# Editing a nanobody against a HEPN domain-containing protein

The target was a HEPN domain-containing protein from Methanobacteriaceae.

Target sequence: MDEVTALFNKAKNKLKNSKVLYEHGGYGDSVTLSYYAMFLSAKTLLIKRKCKFGKTHQNLIKEFSRVYVHEDTFDYNIYKYLASTQYLREEVDYNPIDRIDERIAKQKINQAEKFIKESEKFI

Starting nanobody (VHH), numbered sequentially like the target: QVQLQESGGGLVQAGGSLRLSCAVSGITVSTAYMYWYRQAPGKQRELVAIITTSGLTSYADSAKGRFTISRDNTKNTVYLQMDNLKPEDTAVYYCNADKGYDDYWGQGTQVTVSS

Nothing was measured in a laboratory: the structures were modelled, and every effect was judged from a computed assessment of the interface.

## Design 1: Ser54Arg

Ser54Arg left predicted binding essentially unchanged. In CDR2, the serine had made no consistent contact, and the longer arginine only grazed the target's Pro96 and Ile97. Extra reach apparently offered little without a firm partner, so the starting nanobody remained the working design.

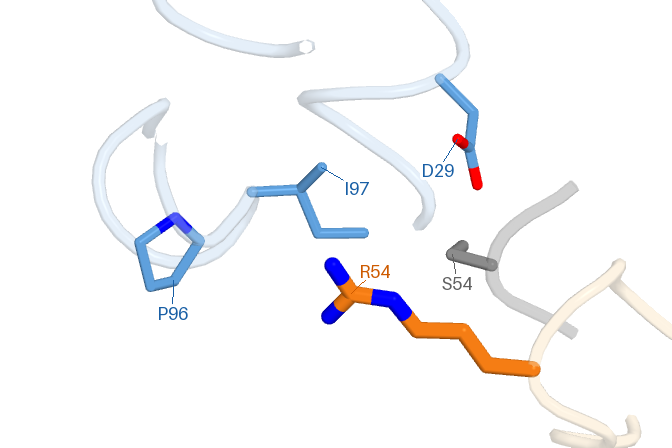
Ser54Arg is shown with target Asp29, Pro96 and Ile97, with the old side chain in gray, the new one in orange and target residues in blue. In every panel, a dashed line is a polar contact in that particular model; a bond that most other predictions lack is treated as absent in the text.

## Design 2: Ser54Arg/Tyr59Gly

Pairing Ser54Arg with Tyr59Gly improved predicted binding. This time the arginine lay against target Gly28 and formed a salt bridge with the negatively charged target Asp29. CDR2 position 59 only brushed target His24, whether as tyrosine or glycine. Elsewhere, the nanobody's Tyr37 gained a hydrogen bond to target Asn13, and its Asp103 came to rest against target Lys10.

Since Ser54Arg alone had done little, the gain seemed to need the glycine, alone or in combination, perhaps through a small adjustment in how CDR2 sat. Both edits entered the working design.

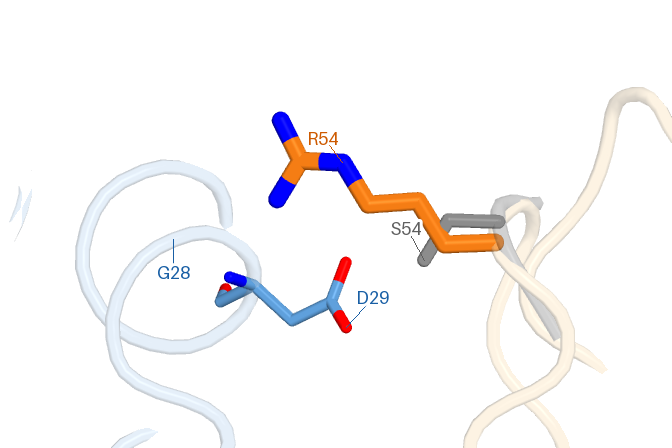
Ser54Arg is shown with target Gly28 and Asp29.

## Design 3: Gly59Glu/Tyr101Leu

With Gly59Glu/Tyr101Leu, predicted binding stayed about the same. The glutamate skimmed target His24 much as the glycine had. In CDR3, Tyr101 had lain against target Phe39 and His57, and leucine kept both while adding target Tyr36 and Leu40. This largely hydrophobic patch seemed to accept an aliphatic side chain in place of a ring, but the pair brought no net gain and was not kept.

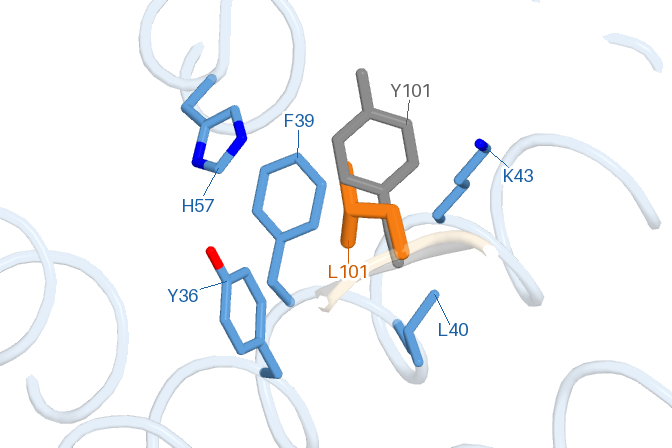
Tyr101Leu is shown with target Tyr36, Phe39, Leu40, Lys43 and His57.

## Design 4: Ser58Ala

Ser58Ala produced a large improvement in predicted binding. The CDR2 serine had both touched target His24 and hydrogen-bonded to it. Alanine gave up the bond but kept the packing, and the nanobody's Leu56 gained contact with Gly26 in a target loop.

A hydrogen bond at an interface must repay the cost of stripping water from its partners. This one may not have done so, while a small methyl group may have let CDR2 settle more snugly. As the only edit, Ser58Ala earned the credit and joined the working design.

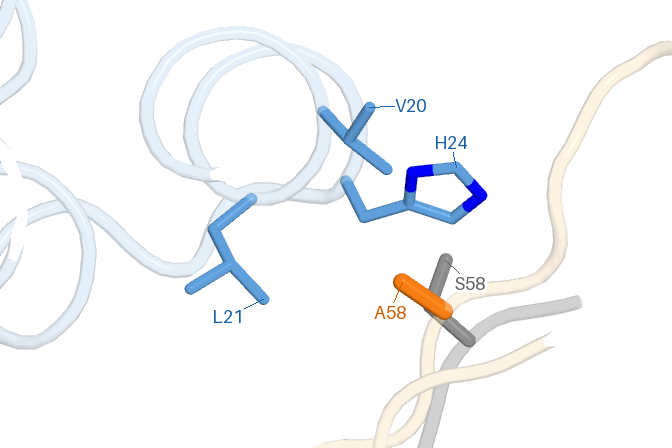
Ser58Ala is shown with target Val20, Leu21 and His24.

## Design 5: Ile50Phe/Thr57Met

The CDR2 edits Ile50Phe/Thr57Met made no appreciable difference to predicted binding. Phenylalanine preserved the isoleucine's contacts with Val20 and Leu21 on a target helix and also reached His24, while methionine lost the threonine's faint touch on that histidine.

The nanobody's Arg54 gained packing against target Asp29, but its Leu56 left target Gly26, its Tyr101 left target Leu40, and its Asp61 approached the like-charged target Glu23. Gains and losses may have cancelled, and the working design stayed as it was.

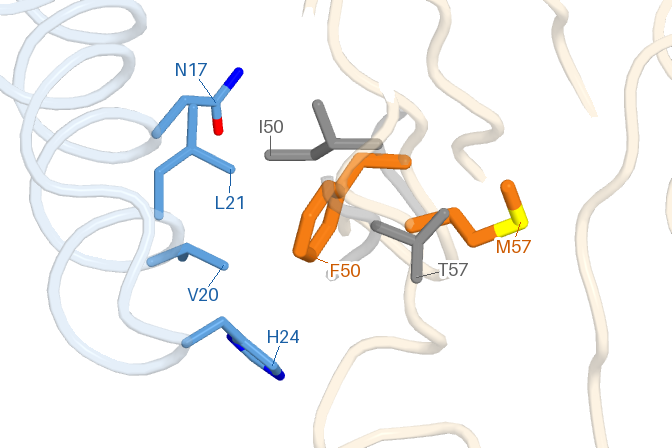
Ile50Phe/Thr57Met is shown with target Asn17, Val20, Leu21 and His24.

## Design 6: Tyr33Phe/Gly100Leu

Predicted binding was also unchanged after Tyr33Phe/Gly100Leu. In CDR1, Tyr33 had hydrogen-bonded to target Asp29 and packed against it and Thr32. Phenylalanine, lacking the hydroxyl, lost the bond but added packing with target Leu21 and Leu33.

In CDR3, Leu100 retained the glycine's backbone hydrogen bond to target Lys14, which requires no particular side chain, and reached target Tyr36. The neighboring Tyr101 gained a hydrogen bond to target His57 and lost contact with target Leu40. Added hydrophobic contact may have offset the missing hydroxyl, but neither edit was carried forward.

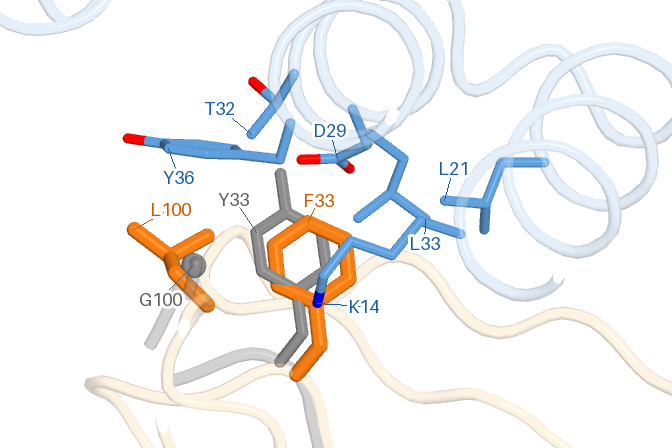
Tyr33Phe/Gly100Leu is shown with target Lys14, Leu21, Asp29, Thr32, Leu33 and Tyr36.

## Design 7: Tyr33Asn/Ile50Tyr

Tyr33Asn/Ile50Tyr sharply reduced predicted binding. No reliable bound arrangement emerged, so new contacts could not be read. Asparagine removed the ring that had lain against target Asp29 and Thr32, while tyrosine brought bulk and a polar hydroxyl to the position facing the hydrophobic target Val20 and Leu21. Phenylalanine had been tolerated at both positions, which suggested lost ring packing or an ill-placed hydroxyl as possible causes. The pair was discarded.

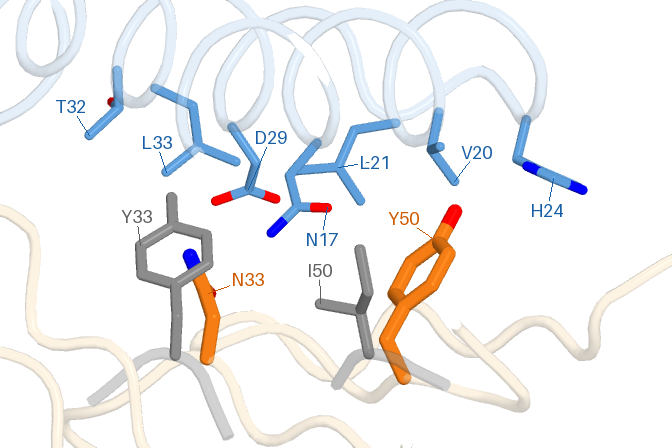
Tyr33Asn/Ile50Tyr is shown with target Asn17, Val20, Leu21, His24, Asp29, Thr32 and Leu33.

## Design 8: Tyr35Leu/Asp98Tyr

After Tyr35Leu/Asp98Tyr, predicted binding held roughly level. Leucine at CDR1 position 35 kept only a trace of the tyrosine's contact with target Asn17. In CDR3, Tyr98 traded the aspartate's salt bridge with target Lys14 for a hydrogen bond to target Asn17 and packing against target Leu33, so the new ring may have covered for the one removed.

The nanobody's Ile50 shifted its contact from target Val20 to Asn17, and its Tyr101 reached target Tyr36. Its Gly100 and Asp103 lost their links to target Lys14 and Lys10, respectively. This rearranged interface did not replace the working design.

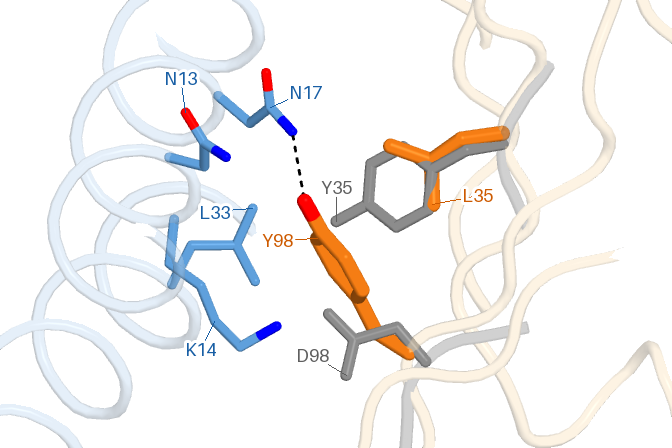
Tyr35Leu/Asp98Tyr is shown with target Asn13, Lys14, Asn17 and Leu33.

## Design 9: Ile50Leu/Leu56Tyr

Ile50Leu/Leu56Tyr reduced predicted binding. Leu50 still met target Leu21 but no longer Val20, and the nanobody's Tyr33 lost contact with target Thr32. On the other hand, Tyr56 extended the leucine's packing from target Gly26 to Gly25 and hydrogen-bonded to the backbone of target His24 and Gly25. The nanobody's Gly59 also gained a backbone hydrogen bond to target His24.

The new bonds along the target loop may have come at the expense of a close fit against the helices. The two edits could not be judged separately, and both were dropped.

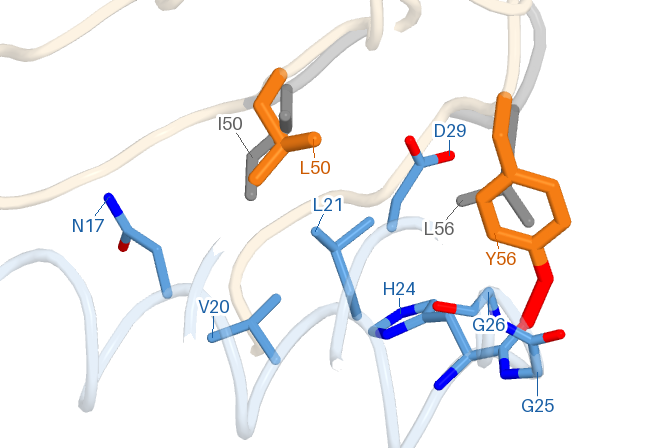
Ile50Leu/Leu56Tyr is shown with target Asn17, Val20, Leu21, His24, Gly25, Gly26 and Asp29.

## Design 10: Thr52Leu/Tyr101Met

A large reduction in predicted binding followed Thr52Leu/Tyr101Met. In CDR2, Thr52 had packed against target Leu21 and Asp29 while hydrogen-bonding to the aspartate. Leucine, larger and without a hydroxyl, made only glancing contact with either. Met101 kept target Phe39 and Leu40 and exchanged His57 for Tyr36.

The nanobody shifted on the target. Its Asp98 gained a hydrogen bond to target Asn17 and its Asp102 a salt bridge with target Lys10, but its Tyr33, Tyr37 and Leu56 lost their respective contacts with target Thr32, Asn13 and Gly26. Losing the threonine's compact fit was the more plausible cause, since methionine still packed well. Neither edit was retained.

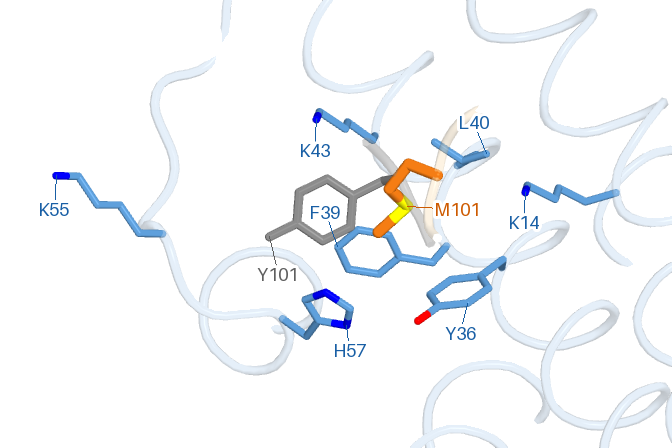
Tyr101Met is shown with target Lys14, Tyr36, Phe39, Leu40, Lys43, Lys55 and His57.

## Design 11: Tyr35Arg/Asp98Glu

Tyr35Arg/Asp98Glu greatly reduced predicted binding, leaving no dependable model of the complex. Tyr35 had rested against target Asn17, and the nanobody's Asp98 had paired with target Lys14. Arginine may have put an unwelcome positive charge near that lysine, or the longer glutamate may have fitted poorly despite conserving its charge. Design 8 had tolerated neutral replacements at both positions, so a lost salt bridge alone seemed an insufficient explanation. The working design was unaltered.

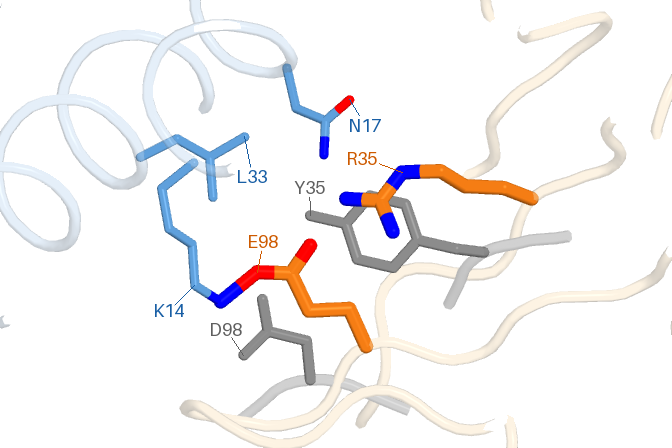
Tyr35Arg/Asp98Glu is shown with target Lys14, Asn17 and Leu33.

## Design 12: Ala58His/Gly59Leu

Under Ala58His/Gly59Leu, predicted binding fell steeply. His58 still lay against target His24, while Leu59 lost even the glycine's light touch there. Farther away, the nanobody's Tyr37 lost its hydrogen bonds to target Asn13 and Asn17, and its Ile50 parted from target Val20. A ring in place of a methyl group may have propped the nanobody away from this helix, although the leucine could also have contributed. The edits were set aside.

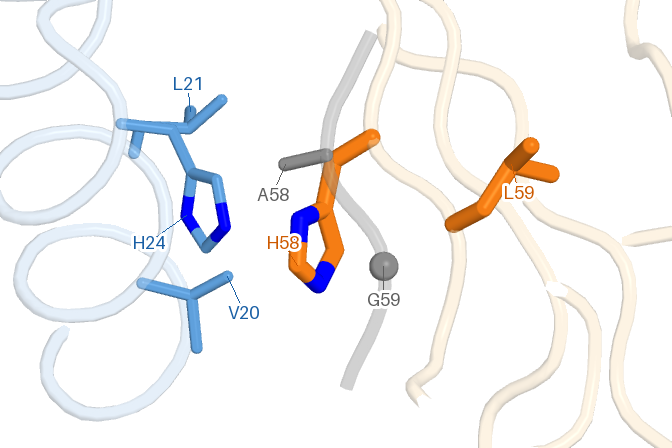
Ala58His/Gly59Leu is shown with target Val20, Leu21 and His24.

## Design 13: Arg54Ile/Ala58His

Arg54Ile/Ala58His likewise reduced predicted binding by a wide margin, and the nanobody could not be placed with confidence. In the working design, Arg54 had formed a salt bridge with target Asp29, packed against target Val92 and hydrogen-bonded to that valine's backbone. Isoleucine could supply neither polar interaction. However, His58 again replaced the small alanine beside target His24, so the loss could not be assigned to position 54. Neither edit was kept.

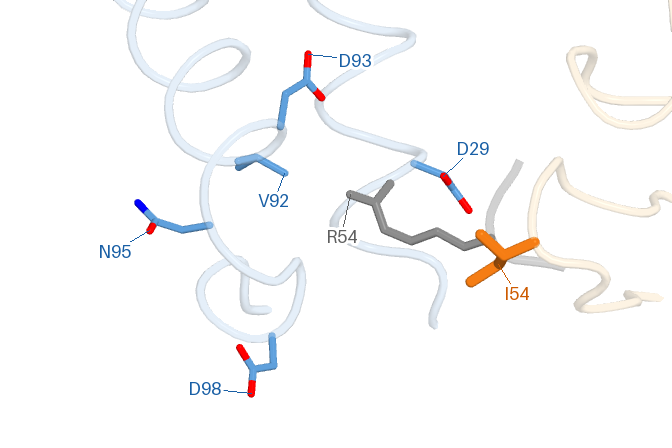
Arg54Ile is shown with target Asp29, Val92, Asp93, Asn95 and Asp98.

## Design 14: Ala58Gln/Gly59Tyr

Predicted binding was heavily reduced by Ala58Gln/Gly59Tyr, again without a trustworthy pose. Ala58 had packed against target His24, which Gly59 had only grazed. Tyrosine at 59 had been compatible with the starting complex, so suspicion fell on the glutamine. Like histidine, it may have been too large for the space beside the target's ring. The working design kept Ala58 and Gly59.

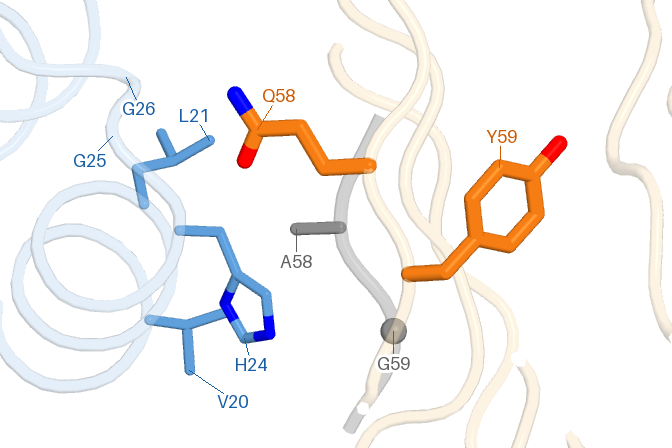
Ala58Gln/Gly59Tyr is shown with target Val20, Leu21, His24, Gly25 and Gly26.

## Design 15: Gly59Tyr/Tyr101Met

Gly59Tyr/Tyr101Met improved predicted binding. Where glycine had made only fleeting contact, the restored Tyr59 formed a backbone hydrogen bond to target His24. Met101 gave up the tyrosine's contact with target His57, kept Phe39 and Leu40, and added Tyr36 and Lys43. Its flexible, nonpolar chain may have followed this patch more closely than a rigid ring.

Neither edit was tested alone, so the credit belonged to the pair, which entered the working design. Each had appeared in a much poorer design, strengthening the case against their earlier partners, Thr52Leu and Ala58Gln. The return of Tyr59 also showed that glycine was not required there.

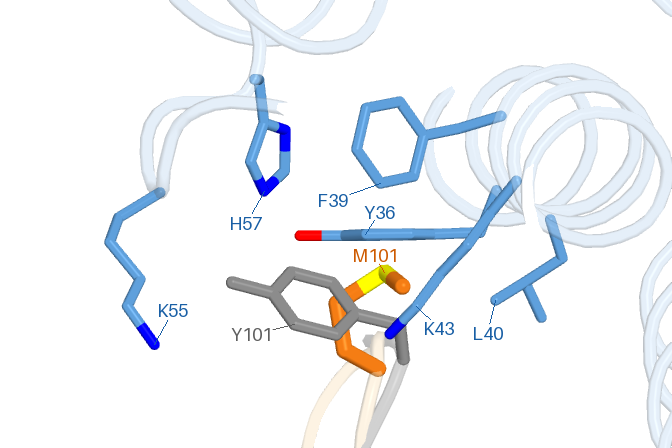
Tyr101Met is shown with target Tyr36, Phe39, Leu40, Lys43, Lys55 and His57.

## Design 16: Thr52Lys

Thr52Lys caused a large reduction in predicted binding, with no credible bound pose. The threonine had packed against target Leu21 and Asp29 and hydrogen-bonded to the latter. Although lysine could in principle pair with an aspartate, its long chain probably did not fit this site. Together with the leucine in design 10, this single edit pointed to a need for a short side chain, probably one with a hydroxyl. Thr52 was retained.

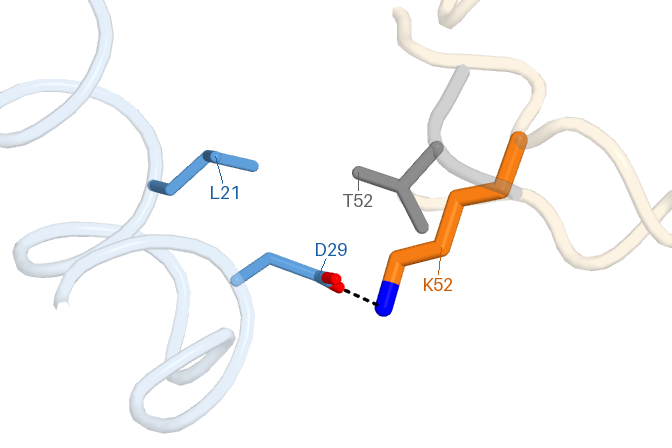
Thr52Lys is shown with target Leu21 and Asp29.

## The resulting nanobody

Design 15 was the best overall, with a confidently modelled interface and predicted binding far better than at the start. It carried Ser54Arg/Ser58Ala/Tyr101Met, with position 59 back to its original tyrosine.

Final sequence: QVQLQESGGGLVQAGGSLRLSCAVSGITVSTAYMYWYRQAPGKQRELVAIITTRGLTAYADSAKGRFTISRDNTKNTVYLQMDNLKPEDTAVYYCNADKGMDDYWGQGTQVTVSS

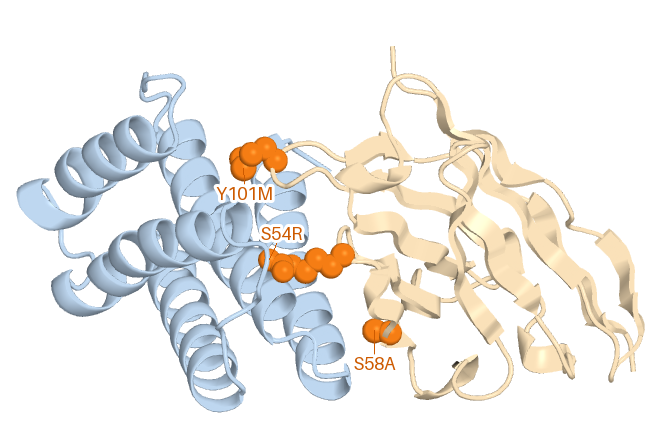
The whole final complex is shown with the target in pale blue, the nanobody in pale orange and the side chains that differ from the start as orange spheres.

## What this target wants from a binder

The predictions favored a close CDR2 fit against target Val20, Leu21, His24 and Asp29. The clearest preferences were for small side chains: alanine at nanobody position 58 and threonine at 52. Position 50 suited isoleucine and tolerated phenylalanine, and nanobody Leu47 and Leu56 extended the packing to target Val20 and Gly26. Arg54 ended up bonded to the backbone of target Val92, though it had brought no gain alone, and Tyr59 bonded to target His24 through its own backbone.

Elsewhere on the nanobody, the predictions favored an aromatic ring at 33 beside target Asp29 and retained Tyr35 and Tyr37 against target Asn17, with Tyr37 also bonding to Asn13. In CDR3, a hydrophobic side chain at 101 covered target Tyr36, Phe39 and Leu40, with methionine in the best combination. Nanobody Asp98 and the Gly100 backbone engaged target Lys14, and Asp103 paired with target Lys10, although one design lost these links at no net cost.

The predictions argued most strongly against longer side chains at nanobody positions 52 and 58. They also disfavored Tyr33Asn/Ile50Tyr, Tyr35Arg/Asp98Glu and, less severely, Ile50Leu/Leu56Tyr, each only as a pair. Extra contacts often brought no predicted benefit, and preserving the snug fit against the target's helices appeared to matter more.